# Mutating an antibody Fv against a periplasmic divalent cation tolerance protein

The target was a periplasmic divalent cation tolerance protein from Xanthobacteraceae: MDLKLVYSTFPSVASAEAVARTVVAERLAACANILPTMISVYAWQGVMERADEVVLLLKTTATCAADLMARVKAEHPYEVPAIVLIPLAGADSDFAAWVGAQTRPGGLPRG

The starting heavy chain (HC) and light chain (LC), each numbered sequentially, were: VH: EVQLVESGGGLVKPGGSLRLSCAASGYTFSNYHIHWVRQAPGKGLEWIGYINTSAGTTHYNEKFKTRFTISVDKAKNSAYLQMNSLRAEDTAVYYCTRGVFRRPYLYYWGQGTLVTVSS VL: DIQMTQSPSSLSASVGDRVTITCRASEDKDIALAWYQQKPGKVPKLLIYDTSKLQTGVPSRFSGTGSGTDYTLTISSLQPEDVATYFCQQHYVNKYTFGQGTKLEIK

Here is the predicted structure of the unmutated complex.
Amino acid sequence: MDLKLVYSTFPSVASAEAVARTVVAERLAACANILPTMISVYAWQGVMERADEVVLLLKTTATCAADLMARVKAEHPYEVPAIVLIPLAGADSDFAAWVGAQTRPGGLPRG
Amino acid sequence: EVQLVESGGGLVKPGGSLRLSCAASGYTFSNYHIHWVRQAPGKGLEWIGYINTSAGTTHYNEKFKTRFTISVDKAKNSAYLQMNSLRAEDTAVYYCTRGVFRRPYLYYWGQGTLVTVSS
Amino acid sequence: DIQMTQSPSSLSASVGDRVTITCRASEDKDIALAWYQQKPGKVPKLLIYDTSKLQTGVPSRFSGTGSGTDYTLTISSLQPEDVATYFCQQHYVNKYTFGQGTKLEIK
Repeated sequence: MDLKLVYSTFPSVASAEAVARTVVAERLAACANILPTMISVYAWQGVMERADEVVLLLKTTATCAADLMARVKAEHPYEVPAIVLIPLAGADSDFAAWVGAQTRPGGLPRG
Repeated sequence: EVQLVESGGGLVKPGGSLRLSCAASGYTFSNYHIHWVRQAPGKGLEWIGYINTSAGTTHYNEKFKTRFTISVDKAKNSAYLQMNSLRAEDTAVYYCTRGVFRRPYLYYWGQGTLVTVSS
Repeated sequence: DIQMTQSPSSLSASVGDRVTITCRASEDKDIALAWYQQKPGKVPKLLIYDTSKLQTGVPSRFSGTGSGTDYTLTISSLQPEDVATYFCQQHYVNKYTFGQGTKLEIK
């Protein structure tokens, strides 16, 4: 079982949680971790910006990862959102089996 | 240069329908949401909804959800507002707007197109 | 949907005055709040985002503060070019709401 993390950043816990609930319910991710405080630093229009943001980490399988990233983008409140795939060197075998059991390649129909 | 140009406004009778267009240029269309906002003469701004131009996902002010539909044609770099069952209170200037990188706030505005709903 | 109520609906002040405009949200949610300026005959212009951050090019006499349900736009020393209608706007998850606007005039 080849596990992946999908990392994305959000303007608020509420917006991250809305996406998290959607992708877990559709079985594109097994679970979500929301880190409610993160400081982003980046340059915008020649000015160094500091923003308080939220990190979303999604645990999934290699076969679900592309569909998961597309779904996150479709519901993301940001334009040009940070959505990145993190490969894993390994995982506990019982946890990996659980992730595989909670996900479905292609996900569930949205409606 | 980012440009948003609305068109399709005009006079329409109550109960009628009208489709507004928003032609976008100067940027990669599918990278940014398009919002519709209206302003009745002498009144404030009212957010209608937006579309994720890449995925086609829409979100609406509940007030308009049953009568107004937002769509896109990516090949034409255009968004549309379909308005049905129009009423006199829908008389307004209609704007399309776009945000900027990492800010879900409305930064670029078109010039607007006037819709008049009258007998 | 979350409603935004602005006050006052209009005000008149002199050049150099400190001007305060308020917005109140109908629900205590983690909203993101922006302020817009619309000069007569023009399209709206973003002034402040995320409650207190100035958009590039906006004069430092503009400031914003607030949390929960209560938000304030302040102009520390009113200038003649600040004649406009001002709108607050909330963002929560995927929905947006404007306040009804505050018309600012110079005496």

All structures and binding outcomes here were computational predictions rather than measurements.

## Design 1: HC glycine 99 to lysine and proline 104 to isoleucine

In CDR-H3, Gly99 grazed target Glu79 and Pro104 grazed target Pro77. Given both mutations, the antibody was predicted to bind about as well as the starting design, which remained the reference for comparison. Lys99 packed on target Glu79 and hydrogen-bonded to the Pro77 backbone, while Ile104 covered target Pro11, Pro77 and Tyr78. Losses at target Ser15, Trp44 and Gln45 may have offset these gains.

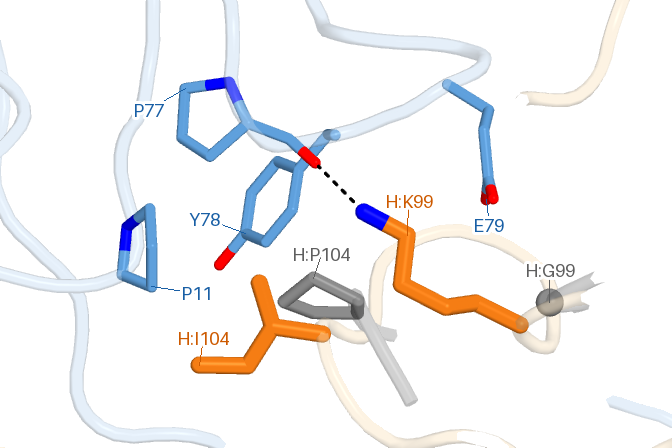
HC Lys99 and Ile104 near target Pro11, Pro77, Tyr78 and Glu79, with old side chains gray, new ones orange and target residues blue. Dashes in these pictures mark polar contacts in a single prediction; the text goes by what most predictions agree on, which may be fewer bonds.

## Design 2: HC glycine 99 to proline; LC tyrosine 49 to phenylalanine and tyrosine 92 to aspartate

HC Gly99 lay beside target Glu79, LC framework Tyr49 hydrogen-bonded to target Glu49, and Tyr92 in CDR-L3 rested on target Ala14. With these mutations applied, predicted binding was much reduced. The complex could not be modelled reliably, so no contacts explained the result. Proline may have distorted CDR-H3, but the lost hydroxyl or added charge could also have contributed.

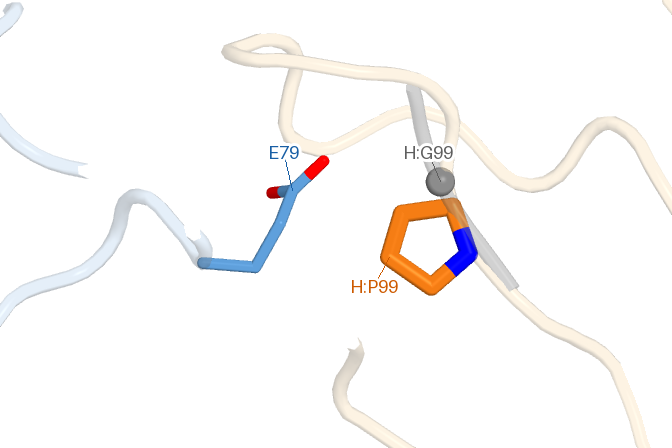
HC glycine 99 to proline, with target Glu79.

## Design 3: HC asparagine 31 to leucine and valine 100 to histidine; LC lysine 53 to serine

Asn31 in CDR-H1 contacted target Val80, Val100 in CDR-H3 contacted target Trp44, and Lys53 in CDR-L2 hydrogen-bonded to the target Arg50 backbone. Per the model, binding moved downward. His100 packed on target Tyr42 and Trp44, and HC Phe101 gained backbone hydrogen bonds, but Leu31 only brushed the surface and Ser53 lost contact. Those retreats possibly outweighed the gains.

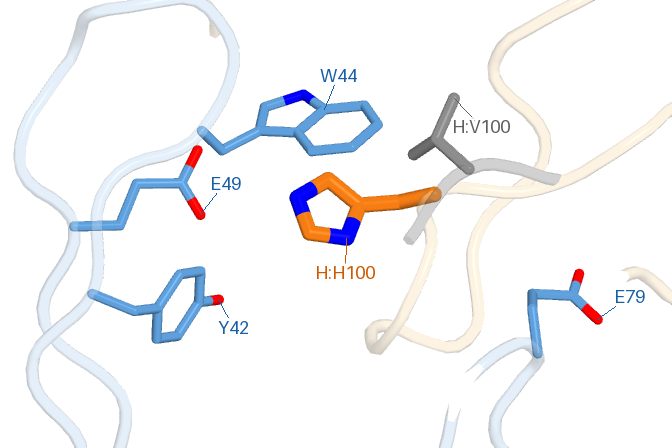
HC valine 100 to histidine, with target Tyr42, Trp44, Glu49 and Glu79.

## Design 4: HC serine 54 to glycine and glycine 99 to threonine

Ser54 in CDR-H2 and Gly99 lay in light contact with target Lys73 and Glu79, respectively. This variant was predicted to bind less strongly. Gly54 made no lasting contact, and although Thr99 hydrogen-bonded to target Glu79, HC His33 lost its backbone bond to that residue. One bond may simply have displaced another, while contacts with target Trp44 and Gln45 were also lost.

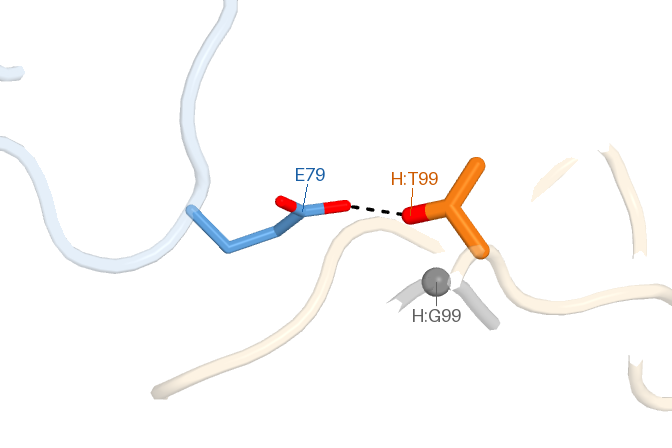
HC glycine 99 to threonine, with target Glu79.

## Design 5: HC arginine 102 to methionine; LC tyrosine 49 to phenylalanine

Arg102 in CDR-H3 packed on target Tyr42 and formed a salt bridge with Glu53, while LC Tyr49 bonded to target Glu49. Predicted binding was impaired. Met102 kept the packing without the salt bridge, and Phe49, lacking a hydroxyl, lost contact. Two target carboxylates had each lost a partner, and either loss could have been responsible.

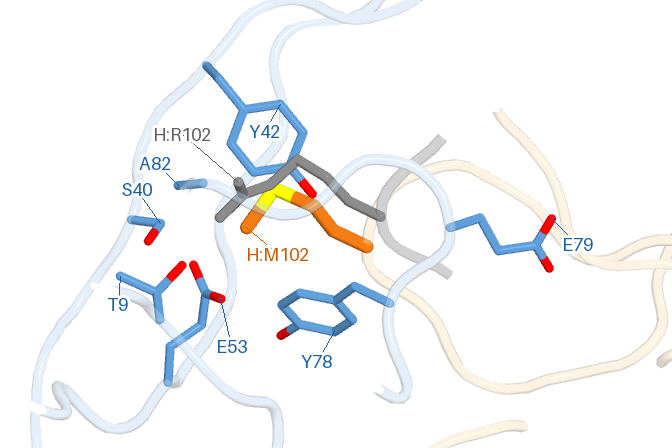
HC arginine 102 to methionine, with target Ser40, Tyr42 and Glu53.

## Design 6: HC tyrosine 32 to phenylalanine; LC lysine 53 to alanine

Tyr32 in CDR-H1 lay against target Glu79, and LC Lys53 reached the target Arg50 backbone. The design ranked below the reference in predicted binding. Phe32 retained its packing, but Ala53 touched nothing consistently, and other contacts with target Trp44 and Gln45 disappeared. As in design 3, shortening Lys53 accompanied a decline, suggesting that its reach or charge mattered.

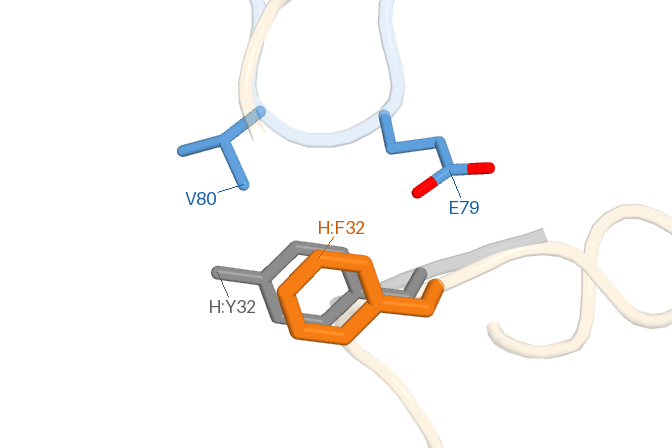
HC tyrosine 32 to phenylalanine, with target Glu79 and Val80.

## Design 7: HC serine 54 to tyrosine, threonine 57 to asparagine and arginine 103 to leucine

In CDR-H2, Ser54 skimmed target Lys73 and Thr57 hydrogen-bonded to the target Ala74 backbone. Arg103 in CDR-H3 packed on target Trp44 and paired with Glu49. Given these mutations, the antibody was expected to bind worse. Tyr54 packed on target Lys73, Asn57 bonded to target Glu75, and Leu103 kept only the packing. LC Lys53 took over the salt bridge, but CDR-H1 lost contacts with target Glu79 and Val80, perhaps making the exchange unfavorable.

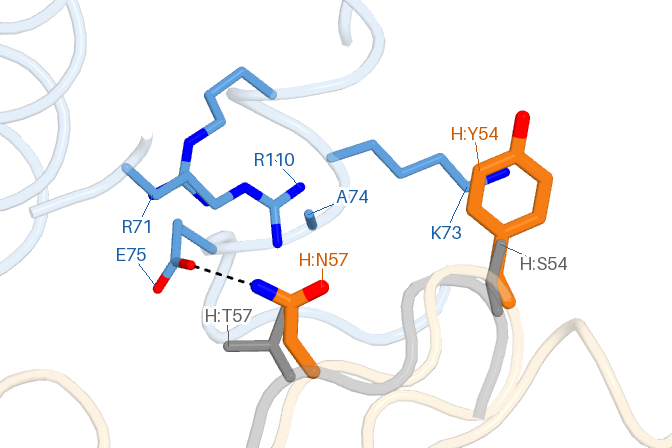
HC serine 54 to tyrosine and threonine 57 to asparagine, with target Lys73, Ala74 and Glu75.

## Design 8: LC alanine 32 to isoleucine

Ala32 in CDR-L1 had no persistent contact with the target. With isoleucine there, computed binding was enhanced, and this design became the reference. Ile32 packed on target Pro11. The larger aliphatic side chain probably buried a nonpolar ring that alanine could not reach.

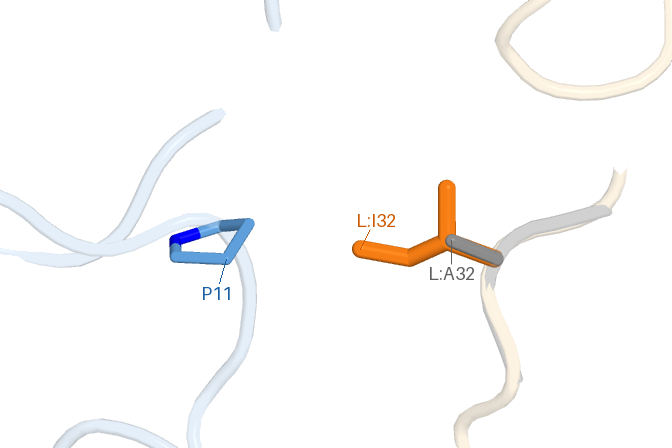
LC alanine 32 to isoleucine, with target Pro11.

## Design 9: HC arginine 103 to lysine and proline 104 to valine; LC isoleucine 32 to leucine

HC Arg103 packed on target Trp44 and Glu49, forming a salt bridge with the latter. HC Pro104 grazed target Tyr78, and LC Ile32 covered target Pro11. Modelled binding moved upward, and all three mutations were carried forward.

Lys103 kept the salt bridge and Trp44 packing, adding a hydrogen bond to target Tyr42. Val104 packed on target Pro77 and Tyr78, Leu32 stayed on Pro11, and LC Lys53 also paired with target Glu49. Retaining the charge while extending nonpolar contact plausibly helped, although no mutation could be credited alone.

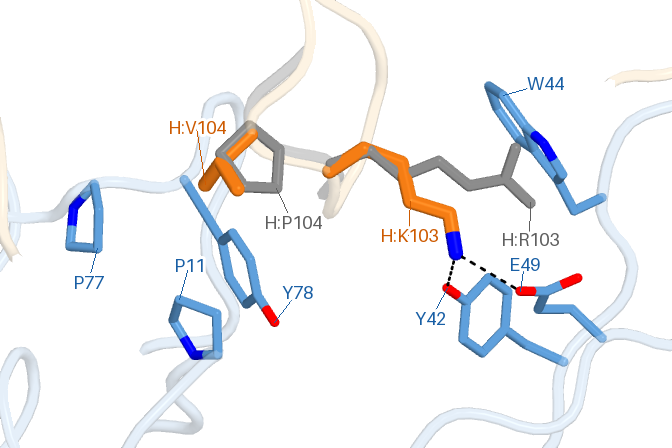
HC arginine 103 to lysine and proline 104 to valine, with target Tyr42, Trp44, Glu49, Pro77 and Tyr78.

## Design 10: HC tyrosine 32 to tryptophan, histidine 33 to leucine and asparagine 52 to aspartate

In CDR-H1, Tyr32 contacted target Glu79 and Val80, and His33 contacted target Pro77 and Glu79. Asn52 in CDR-H2 hydrogen-bonded to the backbone of target Lys73 and Ala74. The variant was predicted to bind more weakly. Trp32 kept its packing, while Leu33 gained a backbone bond to Glu79 but left Pro77. Asp52 traded its backbone bonds for a salt bridge with Lys73. Aspartate cannot donate hydrogen bonds to backbone carbonyls as asparagine can, which may have contributed.

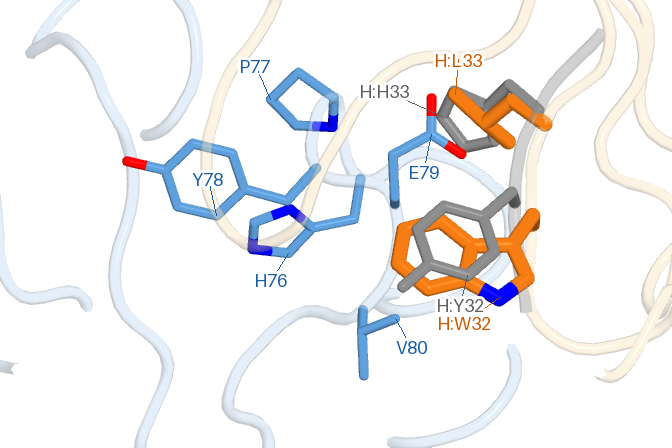
HC tyrosine 32 to tryptophan and histidine 33 to leucine, with target Pro77, Glu79 and Val80.

## Design 11: HC tyrosine 105 to phenylalanine; LC valine 93 to aspartate and lysine 95 to leucine

Val93 in CDR-L3 packed on target Ala14, whereas nearby Lys95 and CDR-H3 Tyr105 lacked stable contacts. Computed binding was severely impaired. Phe105 reached target Trp44, Leu95 remained unengaged, and Asp93 only skimmed target Ala14 and Ala18. A carboxylate facing these nonpolar helix residues seemed the likeliest cause.

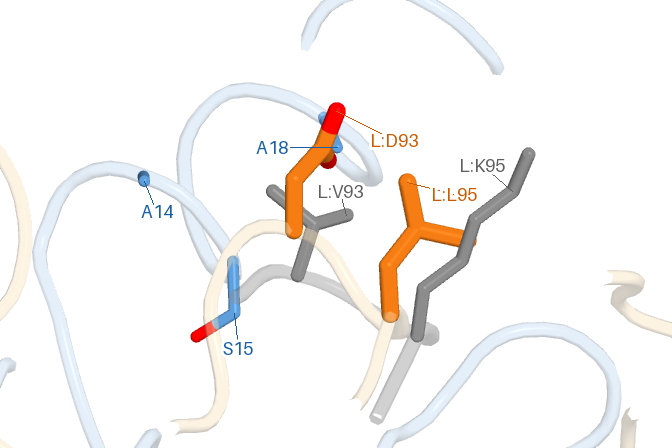
LC valine 93 to aspartate and lysine 95 to leucine, with target Ala14, Ser15 and Ala18.

## Design 12: HC phenylalanine 101 to histidine and tyrosine 105 to phenylalanine

In CDR-H3, Phe101 packed on target Val80, while Tyr105 was unengaged. This design ranked above the reference in modelled binding, and it became the new reference. His101 kept the packing and hydrogen-bonded to the Val80 backbone, as a phenyl ring could not. Phe105 packed on target Trp44, and HC Val104 shifted from target Pro77 to Pro11. Either mutation may have helped, and the result made Phe105 an unlikely cause of the decline in design 11.

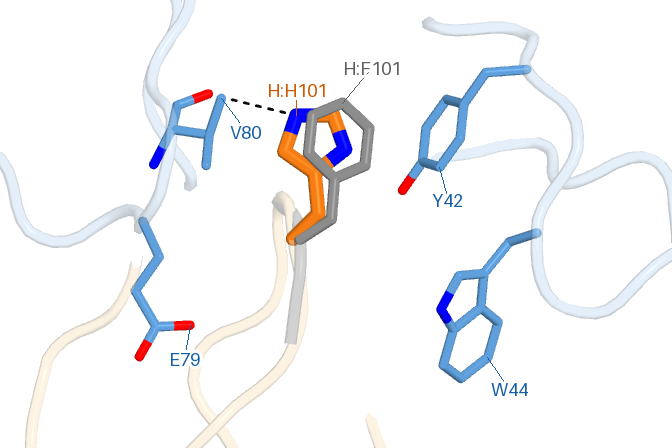
HC phenylalanine 101 to histidine, with target Tyr42, Trp44, Glu79 and Val80.

## Design 13: LC lysine 95 to isoleucine

Lys95 in CDR-L3 had no regular target partner. Given isoleucine, the antibody was predicted to bind no differently, and the reference was kept. Ile95 was equally uninvolved, although LC Val93 gained contact with target Ser15. Tolerance of an aliphatic residue here further implicated Asp93 in design 11.

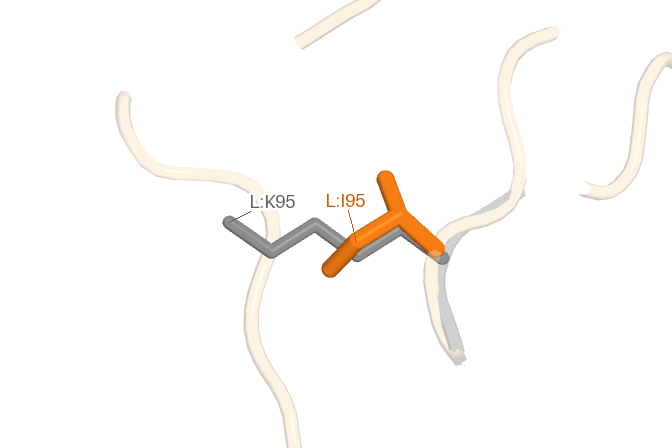
LC lysine 95 to isoleucine, with no target residue close enough to show.

## Design 14: LC aspartate 30 to leucine and threonine 56 to aspartate

Asp30 in CDR-L1 hydrogen-bonded to the target Val13 backbone, and Thr56 in CDR-L2 to target Gln45. With both mutated, expected binding was reduced. Leu30 lost contact, Asp56 merely brushed Gln45, and HC Tyr107 also lost its bond to that glutamine. Removing these polar links without replacement probably accounted for the decline.

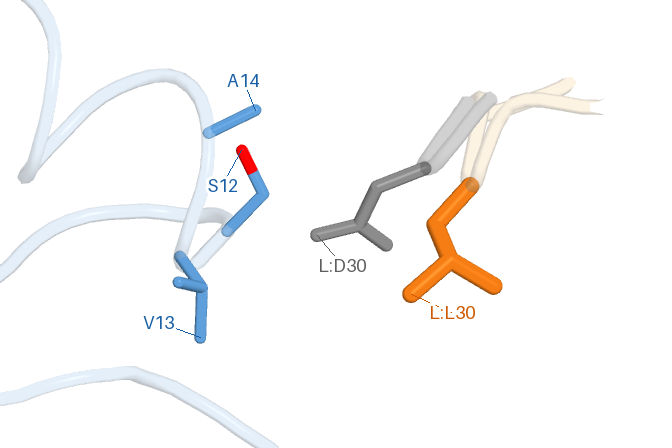
LC aspartate 30 to leucine, with target Ser12, Val13 and Ala14.

## Design 15: HC tyrosine 32 to arginine and arginine 102 to glycine; LC leucine 32 to isoleucine

HC Tyr32 packed on target Glu79 and LC Leu32 on target Pro11. HC Arg102 engaged target Ser40, Tyr42 and Glu53. Per the model, binding moved neither up nor down, leaving the reference unchanged. Gly102 gave up those contacts, Arg32 added a salt bridge with Glu79, and Ile32 stayed on Pro11. One salt bridge may have compensated for another. Alternatively, Arg102 contributed little, which would point to Phe49 in design 5.

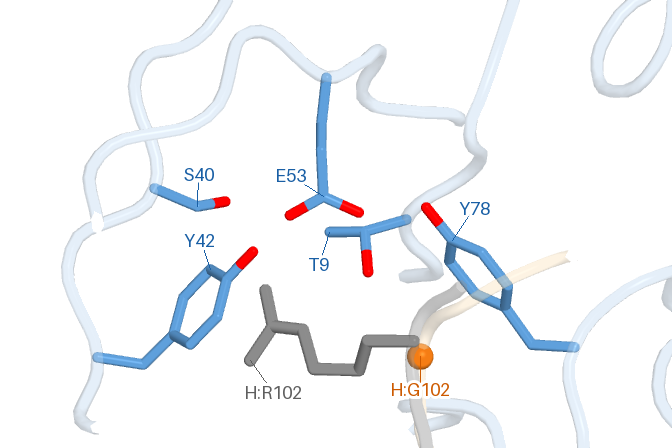
HC arginine 102 to glycine, with target Ser40, Tyr42, Glu53 and Tyr78.

## Design 16: HC tyrosine 50 to phenylalanine and tyrosine 107 to threonine

Tyr50 in CDR-H2 grazed target His76 and Pro77, and Tyr107 in CDR-H3 hydrogen-bonded to target Gln45. The variant was expected to bind about as strongly, and was not retained. Neither new residue held a contact, while other contacts were gained and lost across the interface. Both tyrosines appeared dispensable, perhaps because the first was peripheral and the LC also held Gln45.

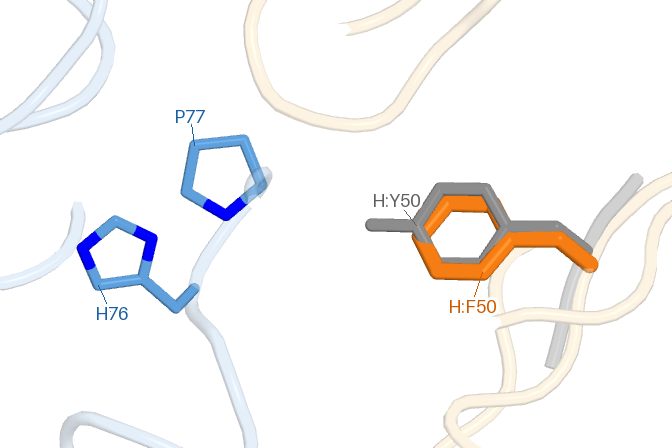
HC tyrosine 50 to phenylalanine, with target His76 and Pro77.

## Design 17: LC leucine 32 to isoleucine

Leu32 packed on target Pro11. Predicted binding was preserved, and leucine was kept. Ile32 made the same contact, suggesting that nonpolar bulk mattered more than branching. The gain in design 9 therefore probably came from its HC mutations.

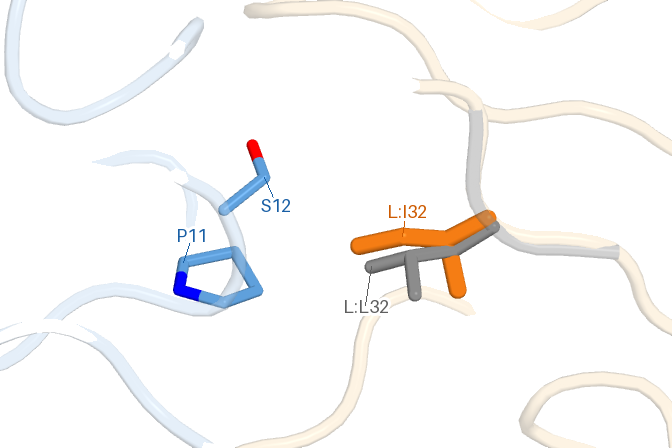
LC leucine 32 to isoleucine, with target Pro11 and Ser12.

## Design 18: HC tyrosine 50 to leucine

Tyr50 made only glancing contact with target His76 and Pro77. With leucine, the design ranked in predicted binding alongside the reference, which was kept. Leu50 did not engage the target, and contacts elsewhere shifted modestly. As in design 16, this position seemed to contribute little.

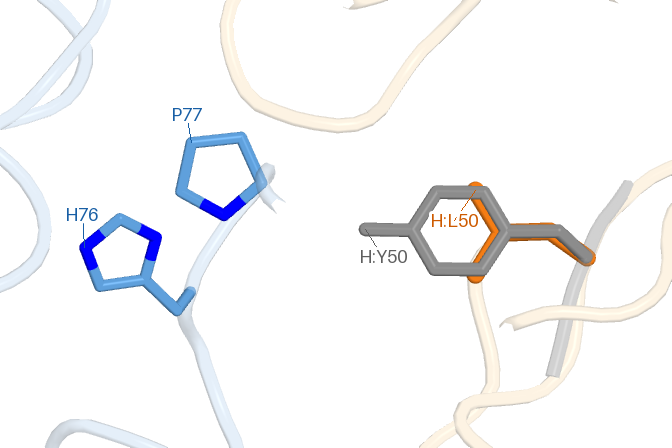
HC tyrosine 50 to leucine, with target His76 and Pro77.

## The final design and the target's preferences

Design 12 was the best overall, with a confidently modelled interface and far better predicted binding than the start. It carried HC phenylalanine 101 to histidine, arginine 103 to lysine, proline 104 to valine and tyrosine 105 to phenylalanine, plus LC alanine 32 to leucine.

Its sequence was: VH: EVQLVESGGGLVKPGGSLRLSCAASGYTFSNYHIHWVRQAPGKGLEWIGYINTSAGTTHYNEKFKTRFTISVDKAKNSAYLQMNSLRAEDTAVYYCTRGVHRKVFLYYWGQGTLVTVSS VL: DIQMTQSPSSLSASVGDRVTITCRASEDKDILLAWYQQKPGKVPKLLIYDTSKLQTGVPSRFSGTGSGTDYTLTISSLQPEDVATYFCQQHYVNKYTFGQGTKLEIK

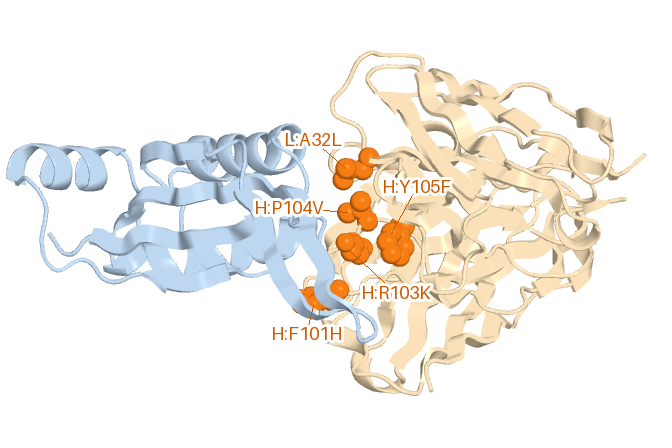
The final complex, with the target pale blue, the antibody pale orange and mutated side chains as orange spheres.

The predictions favored nonpolar cover for the target's exposed rings. The clearest case was leucine or isoleucine at LC 32 against target Pro11. The best design also placed HC Val104 against target Pro11 and Tyr78, and HC Val100 and Phe105 against target Trp44.

Around this packing, they favored well-matched polar groups. Target Glu49 was met by positive charges at HC 103 and LC 53 and by the LC Tyr49 hydroxyl. The target backbone was hydrogen-bonded by HC His101 at Val80, HC Asn52 at Lys73 and Ala74, and LC Asp30 at Val13. Most of these preferences were inferred from combined mutations. HC 50, HC 107 and LC 95 tolerated the replacements tried.

The predictions argued against shortening LC Lys53 or removing hydrogen bonds without replacement. The largest declines accompanied aspartate at LC 92 or 93, facing target Ala14, in one case together with proline at HC 99, so the model favored keeping those LC positions uncharged and able to pack on the helix.